# Mutating a minibinder against a DUF6378 domain-containing protein

The target is a DUF6378 domain-containing protein.

Target sequence: MKAQDILRQSAQHIEDRAKSRDQQGGERSMARTVTAFNALTGHTISERDGWLFLVVLKAARACSTSTGLPDDYEDAAAYVALAGESVA

Starting binder: SFERPIRTMKIFAKHFKLLGDLMEAKENGDEELAEEKKKKIRKDPDYKEFLKELRKKFGQKAVNAVKKAV

Here is the predicted structure of the unmutated complex.
């Protein structure tokens, strides 16, 4: 699979995620996640921090085997893009 | 090995998302949805491990806040 194919699939995952949020009330889940984290722990992390946390998690999953799975890389690329969107 | 840190990260990502869903339902006054989210959190097989890791990383005050919310 070429890098361009991974990026195309990542864009599809972002689109699919947007549809799921709309069906469940239209709110982005990362905003809610970081709000809960900050409220319960006293920290002040951003939406970008939350997305980048998931990038680290996906990278670690990929490295737990010799090659990782395509989904690990597709998800990581999608999360980096969502992190960038959150500060645009 | 990074198995323990990765597991802690997975549990935190899952449970803070669930708590975010609950807090939004409460904020919106949606009592039925809020109760649904509370049940989902309490029934999750990793909930006790979540509280244990939360206490270890962020202290008993954070654990108490979560228990009060759910």
């Amino acid at each position: 699979m070429k890098a361009q194919d991974i990026l195309r699939q990542s864009a599809q995952h972002i689109e699919d995620r947007a549809k799921s949020r709309d069906q469940q009330g239209g709110e982005r889940s990362m905003a809610r996640t970081v709000t809960a984290f900050n409220a319960l722990t006293g920290h002040t992390i951003s939406e970008r921090d939350g997305w980048l946390f998931l990038v680290v998690l996906k990278a670690a999953r990929a490295c737990s085997t010799s090659t990782g799975l395509p989904d690990d890389y597709e998800d990581a690329a999608a999360y980096v893009a969502l992190a960038g969107e959150s500060v645009a | 090995s990074f198995e323990r840190p990765i597991r802690t990260m997975k549990i935190f990502a899952k449970h803070f998302k669930l708590l975010g869903d609950l807090m939004e339902a409460k904020e919106n006054g949606d009592e039925e949805l809020a109760e649904e989210k509370k049940k989902k959190i309490r029934k999750d097989p990793d909930y006790k491990e979540f509280l244990k890791e939360l206490r270890k990383k962020f202290g008993q005050k954070a654990v108490n806040a979560v228990k009060k919310a759910v």

All structures and binding effects here are computed, so however reasonable they look, none is a measurement.

## K17T

K17T sharply decreases predicted affinity relative to the starting binder, our first reference. Lys17, on binder helix 1, sits near the target's Arg32, so removing its positive charge might be expected to relieve repulsion. Yet the threonine mutant has no reliable bound structure, and the original contacts don't explain why.

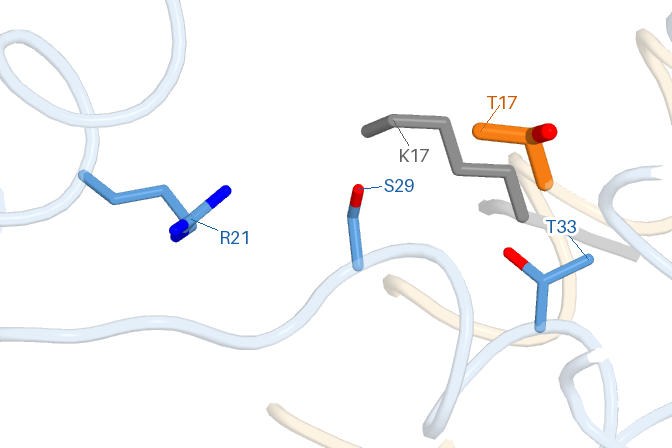
K17T with target Arg21, Ser29 and Thr33, showing the old side chain in gray, the new one in orange and target residues in blue. In every panel, a dashed line is a polar contact in that particular model; the text counts only contacts that most of the models share.

## G20I

With G20I, predicted binding is much weaker. Gly20 on helix 1 just grazes target Arg32 and Ala36, and the isoleucine mutant cannot be placed with confidence. Glycine probably lets the two helices approach closely, leaving no room for a branched side chain.

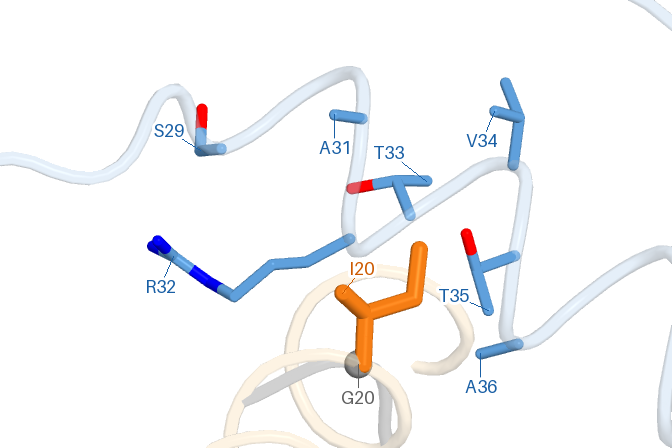
G20I overlaid on the reference pose, near target Arg32, Thr33 and Ala36.

## F16Y+K17W

F16Y+K17W is predicted to be strongly deleterious. In the reference, Phe16 nestles against target Phe37, Leu40 and Thr41, while Lys17 lies near target Arg32. The mutant finds no convincing binding mode. Burying a hydroxyl or accommodating a bulky indole could each be costly, but their effects can't be separated here.

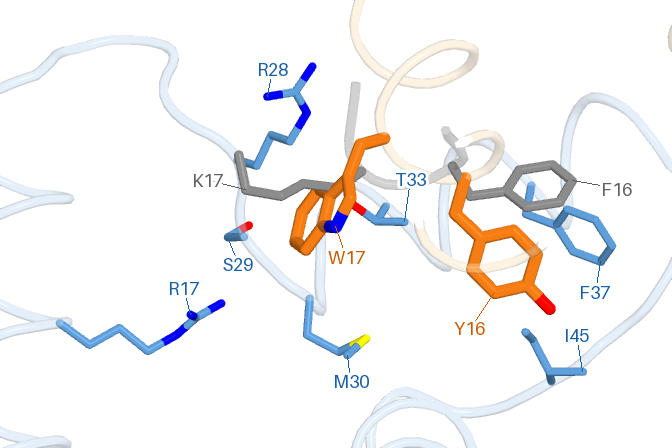
F16Y+K17W, with target residues including Ser29, Thr33 and Phe37.

## L54Y+F58L

The modelled interaction gets much weaker with L54Y+F58L. Both positions are on binder helix 3, where Leu54 brushes target Thr41 and Phe58 rests against target Phe37, Thr41 and His43. The mutant's placement is uncertain. Losing the ring at 58 may leave a gap, though tyrosine at 54 could also crowd the site.

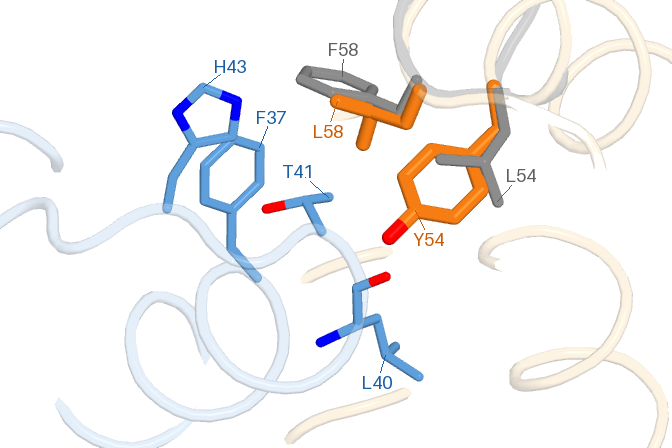
L54Y+F58L superimposed on the reference pose, with target Phe37, Leu40, Thr41 and His43.

## F16L

Predicted affinity is far lower for F16L. Leucine keeps this helix 1 position hydrophobic, but no dependable complex emerges. The target patch formed by Phe37, Leu40 and Thr41 seems to need the broad, flat surface of phenylalanine.

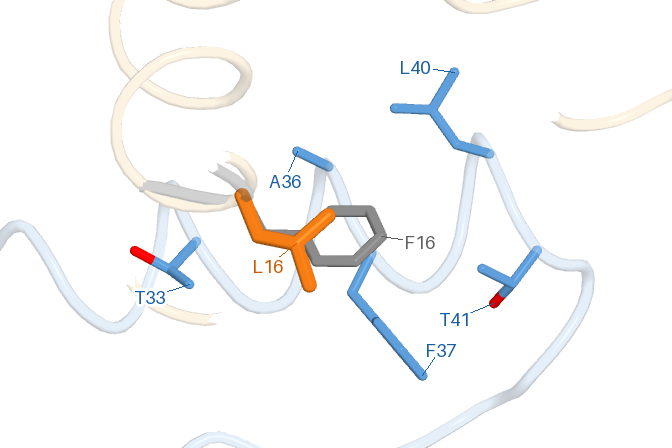
F16L laid onto the reference pose, facing target Phe37, Leu40 and Thr41.

## F16A+V66M

F16A+V66M greatly weakens predicted binding. Alanine removes the ring from binder position 16, while methionine replaces the helix 4 valine that touches target Leu40. No trustworthy pose results. Given F16L, the missing ring is a likely cause, but the effect of V66M alone is unknown.

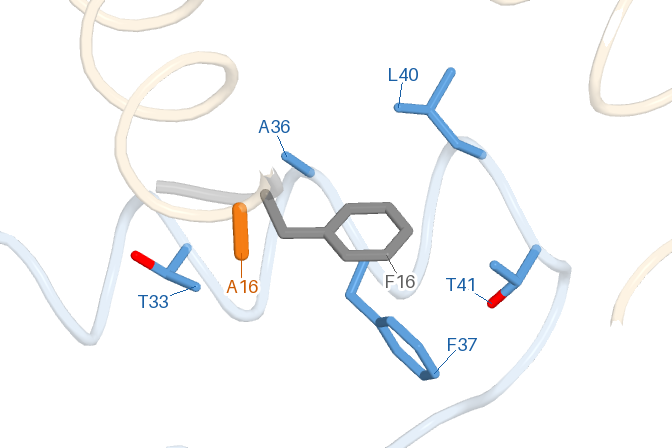
The F16A mutation overlaid on the reference pose, beside target Phe37, Leu40 and Thr41.

## L19G

Predicted affinity decreases steeply with L19G. The binder's Leu19 leans on target Leu40, and without it the bound arrangement is unresolved. Glycine removes a nonpolar side chain and tends to loosen helices, so both packing and the stability of helix 1 may suffer.

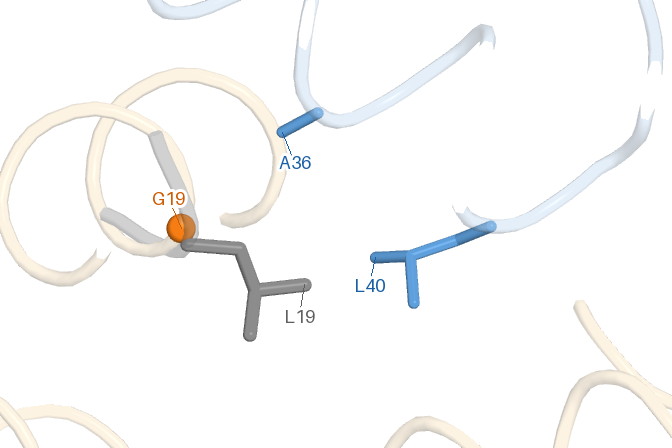
L19G superimposed on the reference pose, with target Ala36 and Leu40.

## F16V

For F16V, the modelled interaction gets far weaker. The mutant has no well-defined position on the target. Valine is short and branches close to the backbone, so it probably cannot span target Phe37, Leu40 and Thr41 as phenylalanine does.

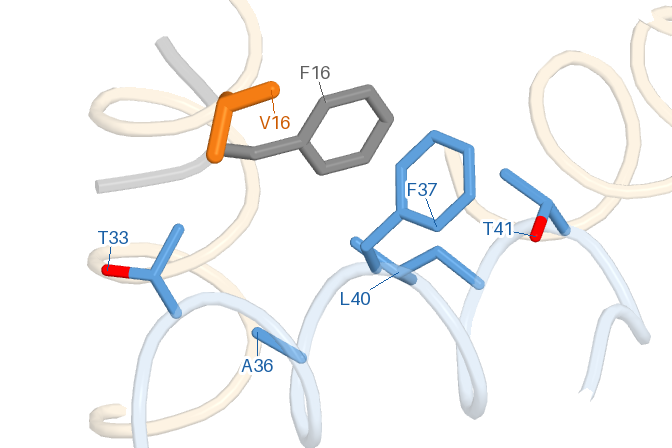
F16V opposite target Phe37, Leu40 and Thr41.

## F58Y

F58Y is predicted to be deleterious, though less severely than the preceding mutations. Tyrosine retains the ring that meets target Phe37, Thr41 and His43 in the reference, but the docking becomes uncertain. Its added hydroxyl may lack either space or a hydrogen-bond partner.

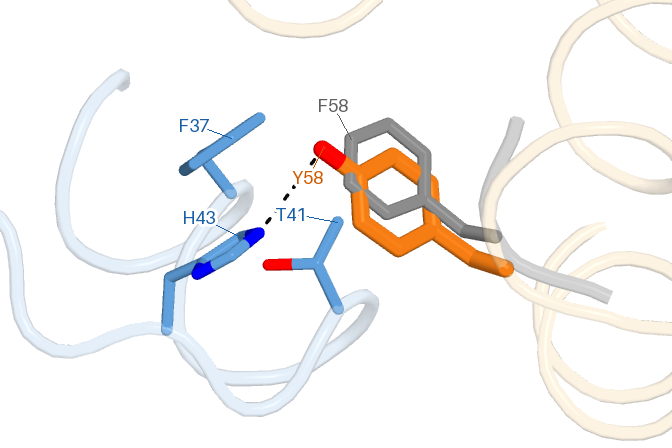
F58Y beside target Phe37, Thr41 and His43.

## M9I

M9I makes predicted binding much weaker. Met9 on helix 1 lies across a second hydrophobic patch, formed by target Phe53, Val56 and Leu57. Isoleucine gives no credible bound model, which suggests that this surface suits a long, flexible chain better than a stiff, beta-branched one.

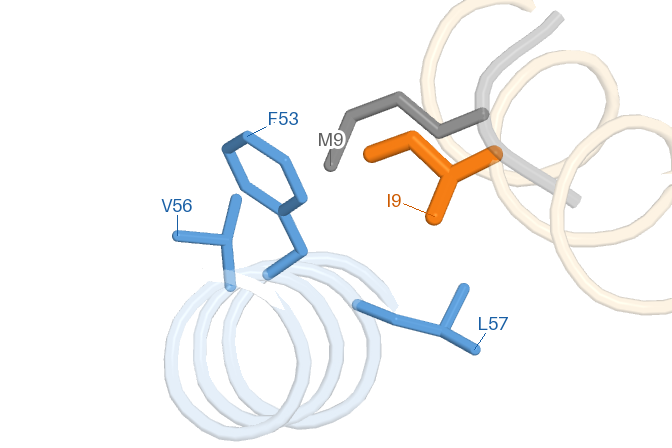
M9I with target Phe53, Val56 and Leu57.

## A65K

A65K increases predicted affinity. Ala65 on helix 4 hardly reaches target Leu40, whereas lysine lies against it. Leucine has no charge to pair with, so the gain probably comes from lysine's methylene groups covering nonpolar surface while its amine stays in water. This mutant becomes the reference.

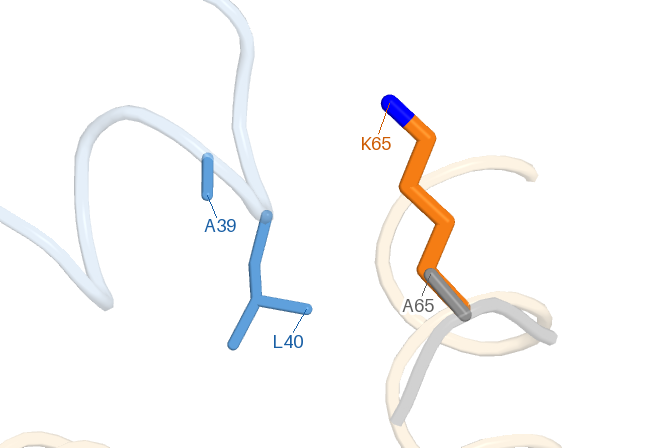
A65K next to target Ala39 and Leu40.

## F16L in the A65K background

With A65K in place, F16L again gives far lower predicted affinity. Replacing the ring that covers target Phe37, Leu40 and Thr41 leaves the binding mode in doubt. The extra packing from the binder's Lys65 apparently cannot compensate.

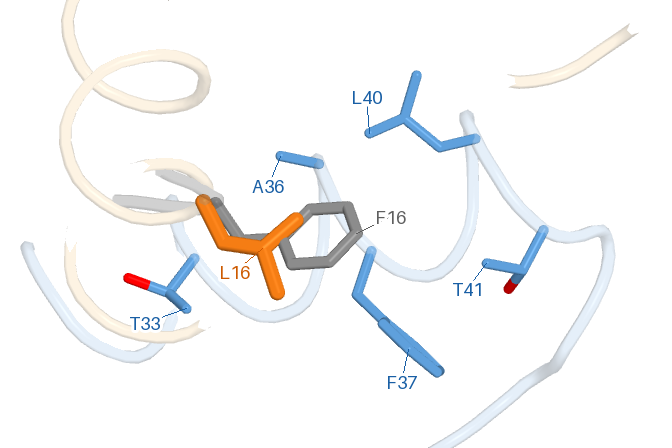
F16L near target Ala36, Phe37, Leu40 and Thr41.

## G20F

G20F is predicted to be highly deleterious. A large ring replaces the glycine that skims target Arg32 and Ala36, and the complex can no longer be modelled reliably. Isoleucine and phenylalanine differ in shape but fare alike, pointing to a simple lack of space.

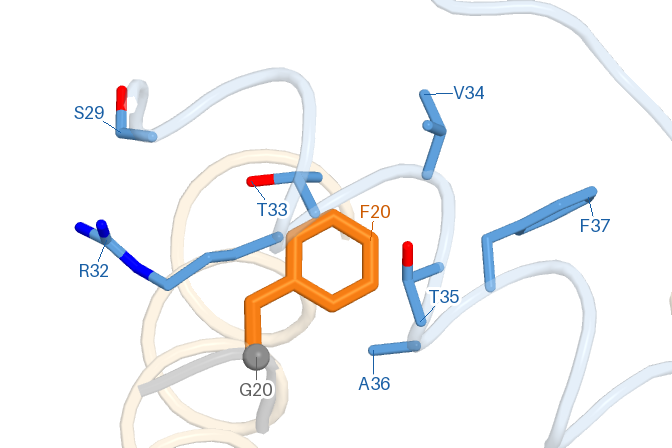
G20F overlaid on the reference pose, with target Arg32, Thr33, Ala36 and Phe37.

## E24I

Predicted binding is far weaker with E24I. Glu24 on helix 1 both lies against target Arg32 and forms a salt bridge with it. Isoleucine preserves the packing but loses the ion pair, so the negative charge appears to be what matters here.

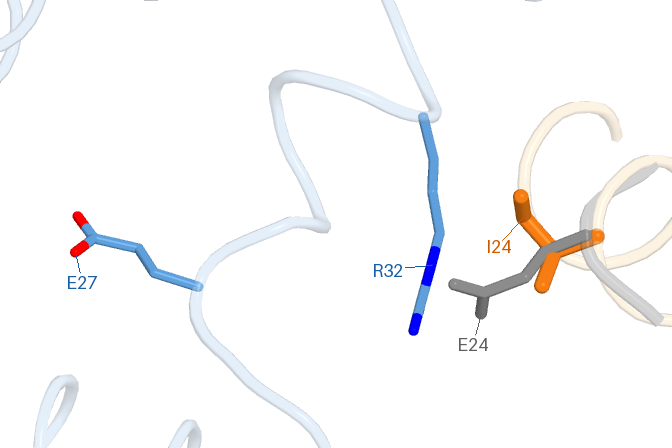
E24I with target Glu27 and Arg32.

## K10A

The modelled interaction gets stronger with K10A. Lysine and alanine both contact target Leu57 from helix 1, so the contacts alone don't explain the gain. Alanine favors helices and may avoid the cost of holding a charge beside a hydrophobic patch. The reference now carries K10A+A65K.

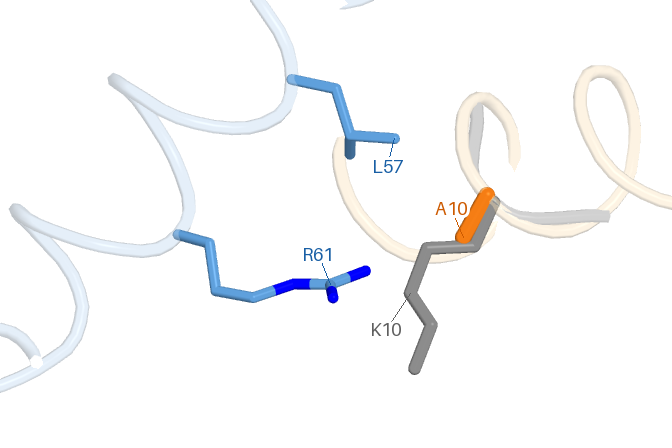
K10A beside target Leu57 and Arg61.

## K37L+L54T

Predicted affinity is higher for K37L+L54T. Neither binder position, 37 on helix 2 or 54 on helix 3, touches the target consistently in the current reference or the mutant. An indirect effect on the binder's fold is possible, but the contacts offer no explanation and neither mutation can be credited alone. Both join the reference.

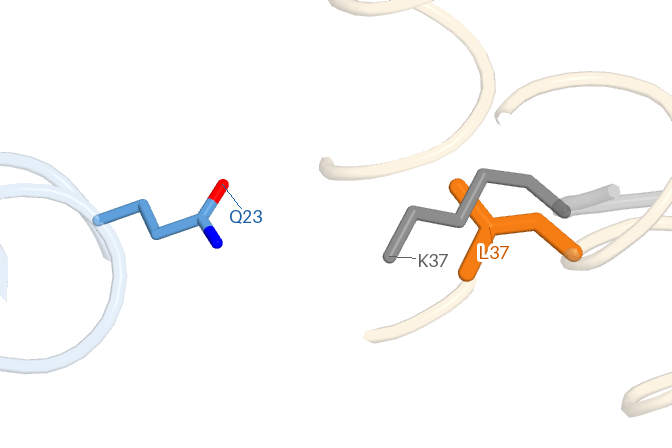
The K37L mutation, shown with target Gln23.

## F58S

F58S causes a large decrease in predicted affinity. The binder adopts a different pose, in which Ser58 touches target Gly42 and hydrogen-bonds to the backbone of Thr41 and Gly42. These polar contacts seem a poor exchange for phenylalanine's packing against target Phe37, Thr41 and His43, and the reference stays unchanged.

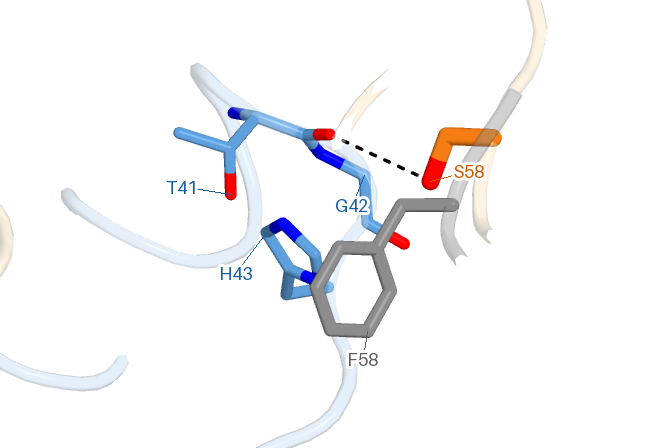
F58S with the old binder laid onto the new pose, near target Thr41, Gly42 and His43.

## The design with K10A+K37L+L54T+A65K

The best design overall carries K10A+K37L+L54T+A65K, and its predicted binding is much stronger than that of the starting binder.

Final sequence: SFERPIRTMAIFAKHFKLLGDLMEAKENGDEELAEELKKKIRKDPDYKEFLKETRKKFGQKAVNKVKKAV

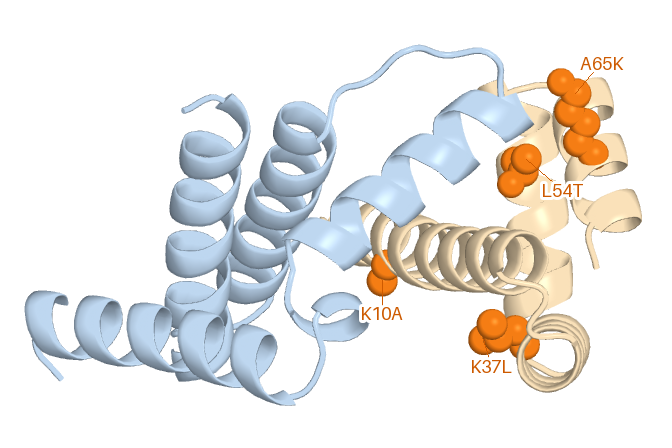
The whole final complex, with the target in pale blue, the binder in pale orange and side chains that differ from the start as orange spheres.

## What this target wants from a binder

The predictions favor closely fitted nonpolar side chains on two target patches. Around target Phe37, Leu40 and Thr41, they favor phenylalanine at binder positions 16 and 58, leucine at 19, and lysine over alanine at 65, with the binder's Ala62 and Val66 adding contact. At target Phe53, Val56 and Leu57, they favor flexible methionine at binder position 9 and small alanine at 10. Nearby, the binder's Ile6 meets target Ala60 and Arg61, and its Phe2 meets target Cys63.

Target Arg32 is best matched by acidic partners. The binder's Glu24 and Asp21 both form modelled salt bridges with it, although only Glu24 is tested by mutation.

The changes to avoid, according to the predictions, are adding bulk at binder Gly20, shrinking Phe16, Leu19 or Phe58, adding a hydroxyl to Phe58, and putting isoleucine at 9 or 24. Lys17 is also preferred to threonine despite the like charge nearby, so an apparent repulsion is not always safe to remove.